# Side-chain swaps in a minibinder against an anti-sigma factor antagonist

The target was an anti-sigma factor antagonist from Actinomycetes.

Target sequence: MSETTERPLRPGGLAIRSGAVGSLVLVRLSGALDLATADDLADVLDTQLRTGRDIVLDCTGLDFMAVVGMSLMLGTHRAARAKGRRLIVVTGGNRAVLRPLSVTRVDVLLHLAASIDDACAELSGLAPGSRG

Starting binder sequence: MPAGRYRRRRIRVRDADGEERVVDVPVPEDGSPSEEAIRRFLRKALPLYKRFTAINPEAAEGIREQLFRDYPHFLRRQ

Structure prediction before any mutation:
């Protein structure tokens, strides 16, 4: 019996895809953002912070988000602002992300967007938030 | 409350900030993961709780609620 909990947990991990889109970086997530996977995302975000571009973090594909993930988002938000840049977190209607953000009140500390298109428009100065 | 059977255990832990404390945690009765796995969770979770409540003390209940949901998820991945 290989109970060593070696149930292969490949499906429970986190997939991260990132790339430049014009002058910004899009980081897209799917899977679970938790204590076991947060370091993987932290490494990607640190790399993107060093590029000096605005970051759009697409969380619409997450099926779980733990408190550590929100801590990473806040840290990245602050680090981006220190460089005159922004982090926008795209939630869509994903309740696996919206509920944790709401119950912890982290939603009022981040810049959230309903879609990647909305986030990109905001960063290009076309959205209402650009008339601030 | 999650379904299933739980008992409360007193777990002594040193968190990532070096603070020692005893925490009462609900533990499933059905052959719980090791006490060491629980300590690994608490070591990381307690500093997060302290950080978020320092930022917004009024969010303390919400942070505890979310950590309670994180906890069984973390145990299943061990």

All structures and binding outcomes described here were predicted computationally, and none was measured in an assay.

## 1. R69D

R69D was predicted to weaken binding greatly relative to the starting design, which served as the first reference. Binder Arg69, in helix 2, had lain near the like-charged target Arg99, whereas aspartate only grazed target Phe64. Removing an apparent repulsion might have been expected to help, so the contacts did not explain the loss.

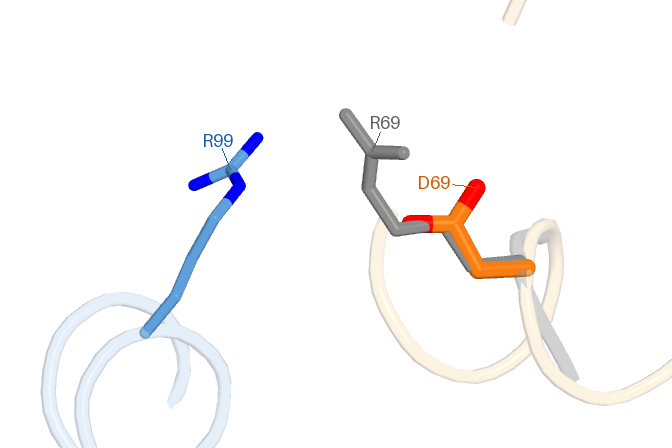
R69D beside target Arg99, with the old side chain in gray, the new one in orange and the target residue in blue. Here and below, any dashes link polar atoms that lie close in one sampled model; some don't hold up in repeat predictions, and the text doesn't count them.

## 2. L67D

The computed effect of L67D on binding was strongly negative. Binder Leu67, in helix 2, had rested against target Val67, and with aspartate there the binder could not be placed reliably. A carboxylate is costly to strip of water, and a valine side chain presumably offered nothing in return.

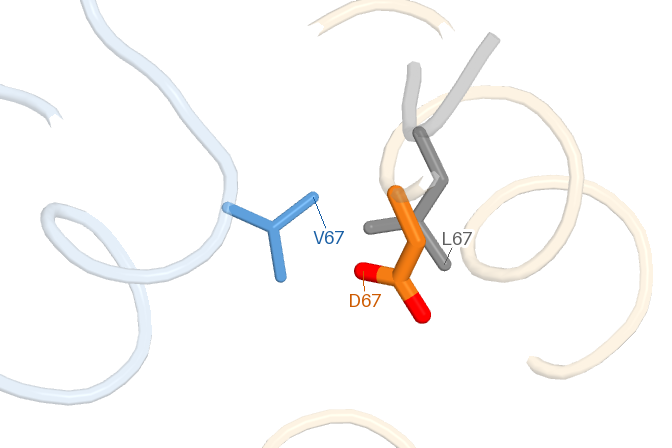
L67D shown with target Val67.

## 3. Q66H

Q66H was a large predicted loss for binding. From helix 2, binder Gln66 had hydrogen-bonded to the backbone of target Met65 while lying against target Val67, Pro100 and Thr104. The histidine variant gave no dependable binding geometry. Histidine can also form hydrogen bonds, but its rigid ring probably could not reproduce the reach and fit of glutamine.

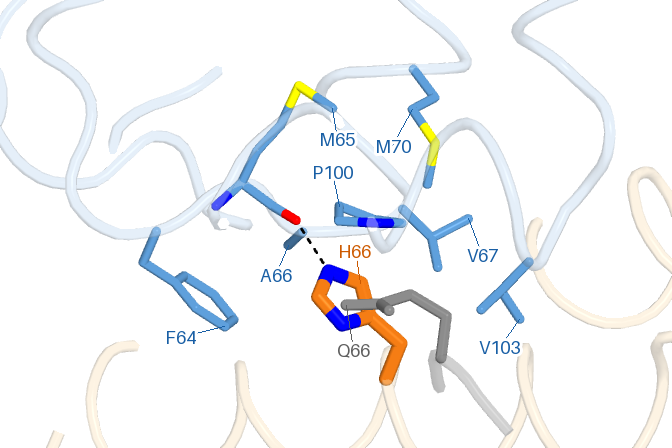
Q66H among target residues including Met65, Val67 and Pro100.

## 4. I55E

Modelled in complex with the target, the I55E variant appeared to be a weaker binder than the reference. Binder Ile55, in helix 1, had made only glancing contact with target Arg78 and Leu109. Glutamate formed a salt bridge with that arginine, but the ion pair may not have repaid the cost of exchanging a nonpolar side chain for a strongly hydrated one.

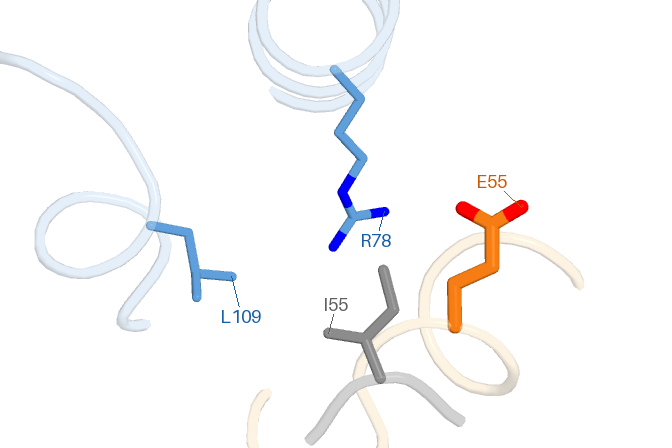
I55E shown with target Arg78 and Leu109.

## 5. R69A

R69A was predicted to weaken binding. Alanine removed the binder's positive charge near target Arg99 and only brushed target Phe64, while binder Gln66 lost its hydrogen bond to the backbone of target Met65. Together with step 1, this suggested that binder Arg69 helped indirectly, perhaps by supporting the local geometry of helix 2.

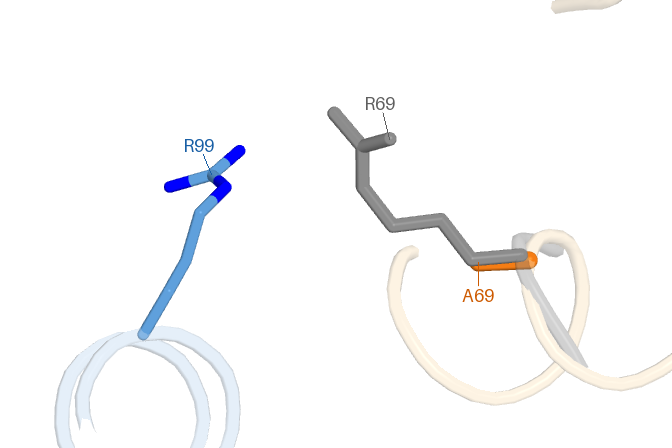
R69A beside target Arg99.

## 6. R77D

The modelled effect of R77D on binding was negative. Binder Arg77, at the end of helix 2, had formed a salt bridge with target Asp34 and a hydrogen bond to the backbone of target Gly12. Aspartate gave up these interactions and set a negative charge near target Asp34. This step alone could not separate the cost of the lost contacts from that of the likely repulsion.

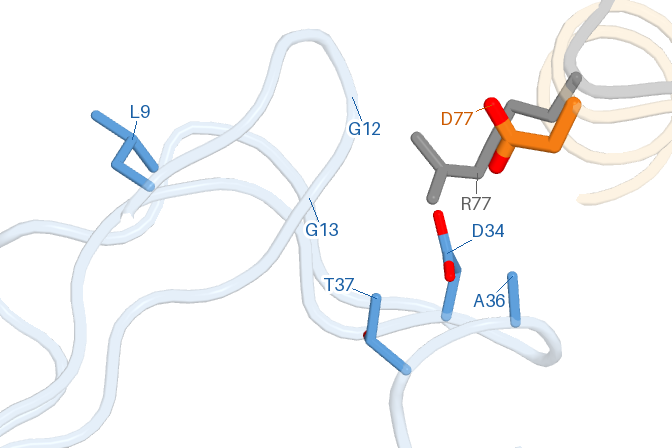
R77D with nearby target residues, including Gly12 and Asp34.

## 7. E65R

E65R was a predicted gain for binding, and the variant became the reference. Binder Glu65, in helix 2, had only skimmed target Val103, and arginine made no persistent contact with the target. Farther along the helix, binder Arg77 gained packing against target Gly12. A subtle change in how the helix was seated may have contributed, but no direct contact of the new side chain accounted for the gain.

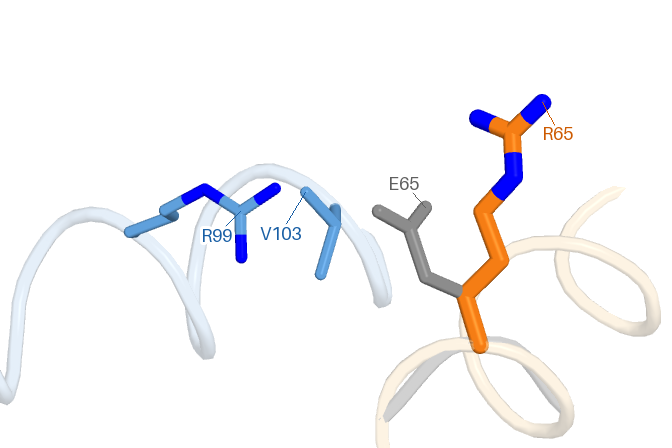
E65R shown with target Arg99 and Val103.

## 8. Q78N

The Q78N variant, built on the reference carrying E65R, was modelled as a much weaker binder. Neither glutamine nor the shorter asparagine engaged the target consistently from this loop position at the binder's C terminus. The contacts left the result unexplained.

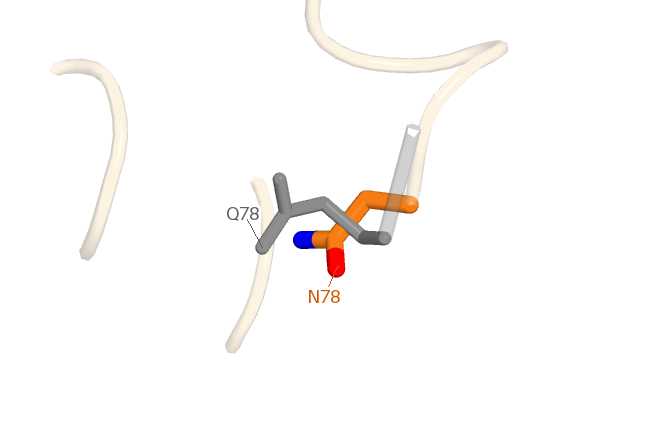
Q78N in close-up, with no target residue near enough to be drawn.

## 9. L48E

L48E was predicted to weaken binding sharply. Binder Leu48, in helix 1, had covered target Val67 and Val68. Glutamate kept the contact with target Val68 and added a hydrogen bond to target Ser71, but no longer met target Val67. The new polar interaction was apparently a poor exchange for hydrophobic packing on the target helix.

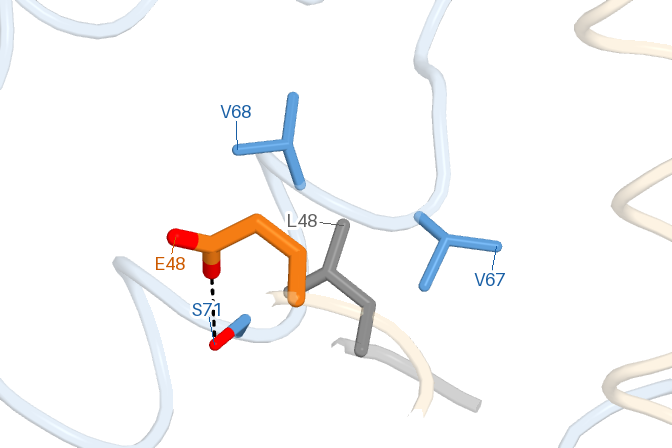
L48E beside target Val67, Val68 and Ser71.

## 10. I63L

The computed effect of I63L on binding was strongly negative. Binder Ile63, in helix 2, had sat against target Thr104. Leucine preserved that contact and also reached target Val67, so the loss was not evident from the contacts alone. The two isomers branch at different carbons, and the change of shape may have disturbed the fit of neighbouring side chains.

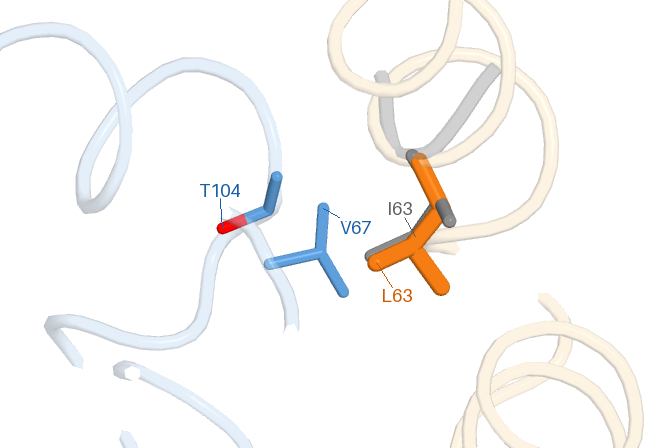
I63L shown with target Val67 and Thr104.

## 11. D70R

D70R was a heavy predicted loss for binding. Binder Asp70, in helix 2, had lain against target Ala66 and hydrogen-bonded to the backbone of target Val67. With arginine, the binder's placement became uncertain. Backbone NH groups at the start of a helix often lack partners, and a short carboxylate is well suited to accept a bond from them. Arginine, a long, positively charged donor, presumably could not fill that role.

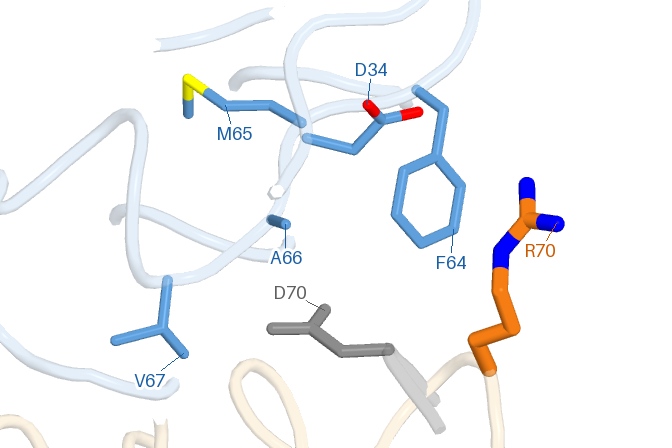
The D70R variant superimposed on the reference pose, near target residues including Ala66 and Val67.

## 12. Q66L

In the modelled complex, the Q66L variant seemed a weaker binder than the reference. Leucine retained contact with target Val67 and Pro100 and touched target Val103 in place of Thr104, but could not hydrogen-bond to the backbone of target Met65. Binder Arg69 now bonded to that backbone, settled against target Phe64 and left the vicinity of target Arg99, while binder Arg77 gained contact with target Ala36.

These adjustments did not make up the difference. Read alongside Q66H, the result suggested that the site favored glutamine's combination of a flexible stem and a polar tip.

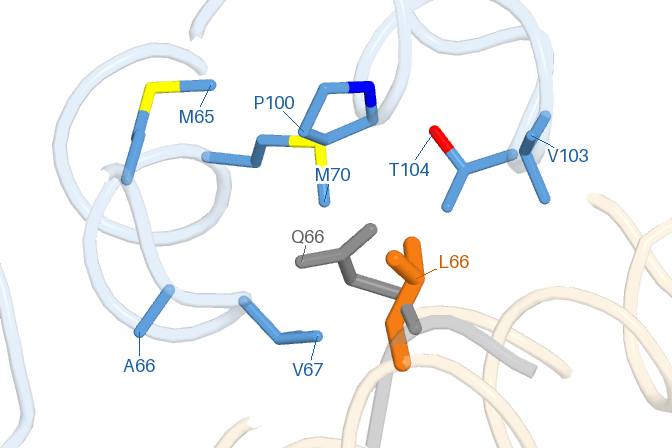
Q66L among target residues including Met65, Val67, Pro100, Val103 and Thr104.

## 13. P47D

P47D was predicted to strengthen binding, and it joined E65R in the reference. Neither residue at this position in binder helix 1 had lasting contact with the target, and binder Phe74 even lost its packing against target Leu35, so the contacts offered no explanation. Proline lacks the backbone NH used in helical hydrogen bonding, and replacing it may have steadied the helix that presented binder Leu48 and Phe52.

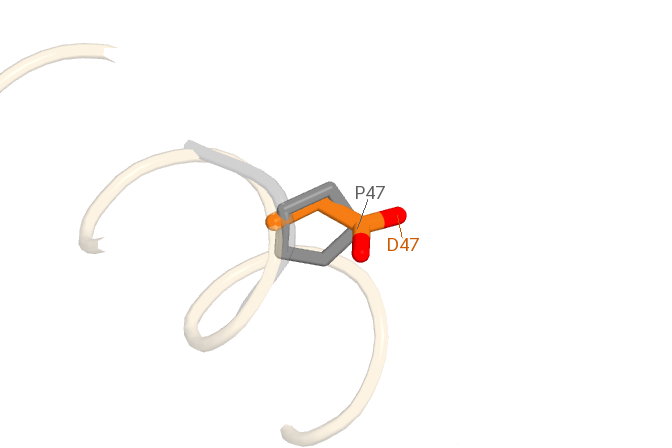
P47D in close-up, with no target residue within drawing range.

## 14. F52V

The predicted effect of F52V on binding was severely negative. Binder Phe52, in helix 1, had spanned a largely hydrophobic patch formed by target Val67, Met70, Ser71, Leu74 and Val106. No trustworthy arrangement of the complex emerged with valine, which was probably too small to cover this surface and is also less suited to a helix.

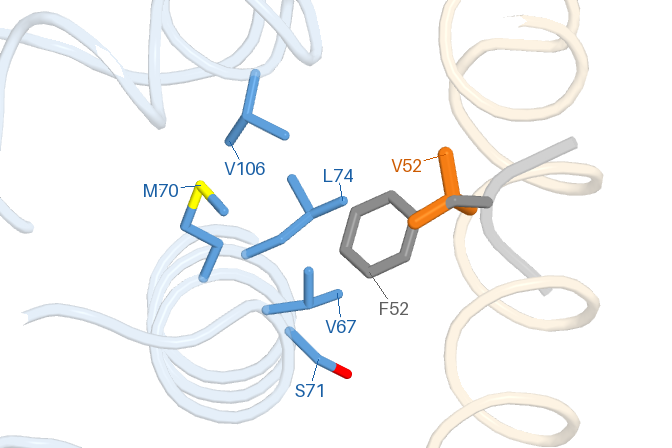
The F52V variant overlaid on the reference pose, with target Val67, Met70, Ser71, Leu74 and Val106.

## 15. I55L

I55L was computed to be roughly binding-neutral and was not carried forward. In the reference, binder Ile55 lightly touched target Leu74, Arg78 and Leu109, whereas leucine brushed only target Leu74. This peripheral site seemed to accept either aliphatic shape, although it had disfavored glutamate. The contrast with I63L showed how much the same conservative swap could depend on its surroundings.

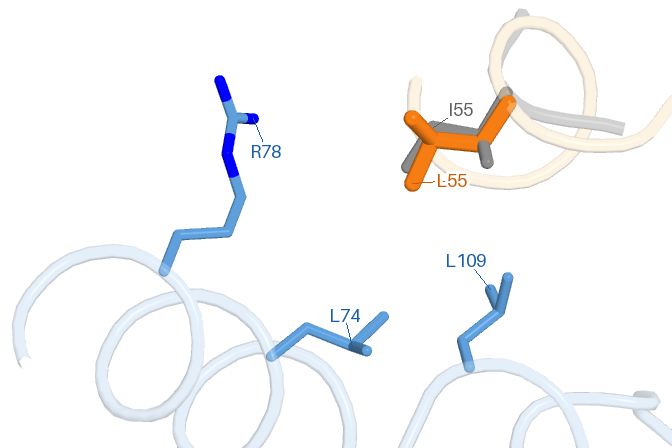
I55L beside target Leu74, Arg78 and Leu109.

## 16. F52Y

Modelled with the target, the F52Y variant appeared to be a far weaker binder. Tyrosine preserved the aromatic ring that had rested on the patch around target Met70 and Leu74, yet the binder no longer adopted a well-defined position. The added hydroxyl may have lacked room or a suitable partner. Taken with F52V, this pointed to a site closely matched to phenylalanine in size and polarity.

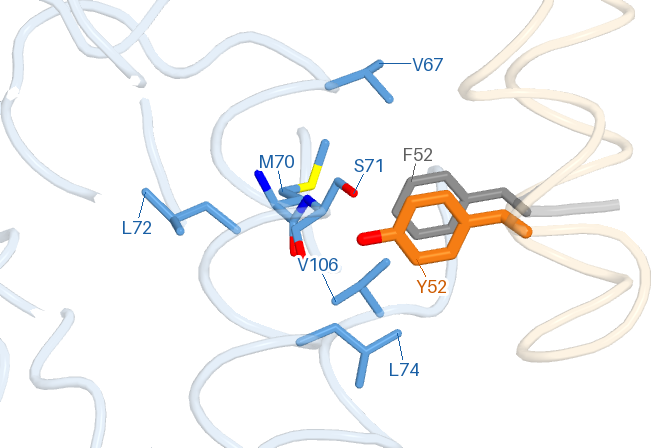
The F52Y variant overlaid on the reference pose, among target residues including Met70, Ser71, Leu74 and Val106.

## 17. R77S

R77S was predicted to leave binding about unchanged, and the reference kept its arginine. Binder Arg77 had hydrogen-bonded to the backbones of target Pro11 and Gly12, leaned on that glycine and formed a salt bridge with target Asp34. Serine merely grazed the same aspartate, so these interactions apparently added little net benefit. The loss with R77D therefore more likely reflected charge repulsion, although that swap was made on an earlier reference.

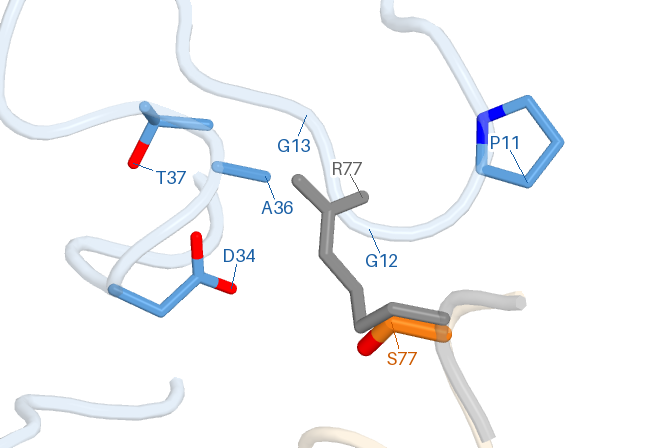
R77S with nearby target residues, including Pro11, Gly12 and Asp34.

## The final design and the target's preferences

The best design overall was P47D/E65R, which was predicted to bind far better than the starting design and had a confidently modelled interface.

Final binder sequence: MPAGRYRRRRIRVRDADGEERVVDVPVPEDGSPSEEAIRRFLRKALDLYKRFTAINPEAAEGIRRQLFRDYPHFLRRQ

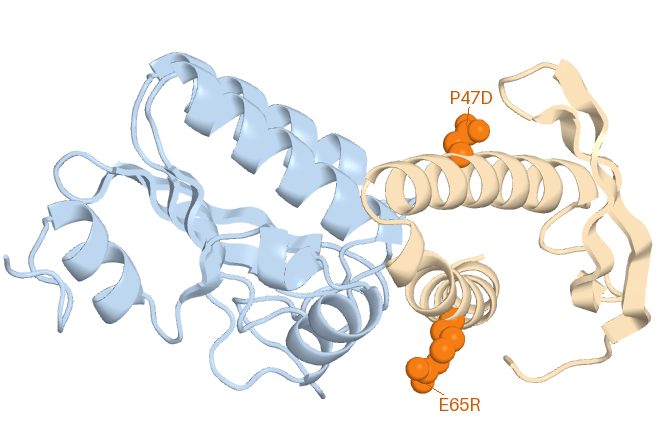
The whole final complex, with the target in pale blue, the binder in pale orange and the P47D/E65R side chains as orange spheres.

The predictions favored a closely fitted hydrophobic surface around target Val67. On the binder, this meant phenylalanine at position 52, leucines at 48 and 67, and isoleucine at 63 against target Thr104. Beside them, binder Gln66 and Asp70 supplied polar groups suited to the backbone of target Met65 and Val67. Binder Phe41 and Lys44 also met target Leu35, binder Arg51 bonded to target Ser71, and binder His73 engaged target Asp34 and Phe64, but no swap tested their importance.

Outside this core, the predictions favored aspartate over proline at binder position 47, arginine at 65 and 69, and glutamine at 78, for reasons that direct contacts did not reveal. Binder position 55 accepted isoleucine or leucine, and position 77 accepted arginine or serine.

The predictions argued against acidic side chains at binder positions 48, 55, 67, 69 and 77, even where one gained a hydrogen bond or salt bridge. They also disfavored replacing the backbone-binding groups of binder Gln66 and Asp70, or altering the shapes of binder Phe52 and Ile63, even by a seemingly conservative swap.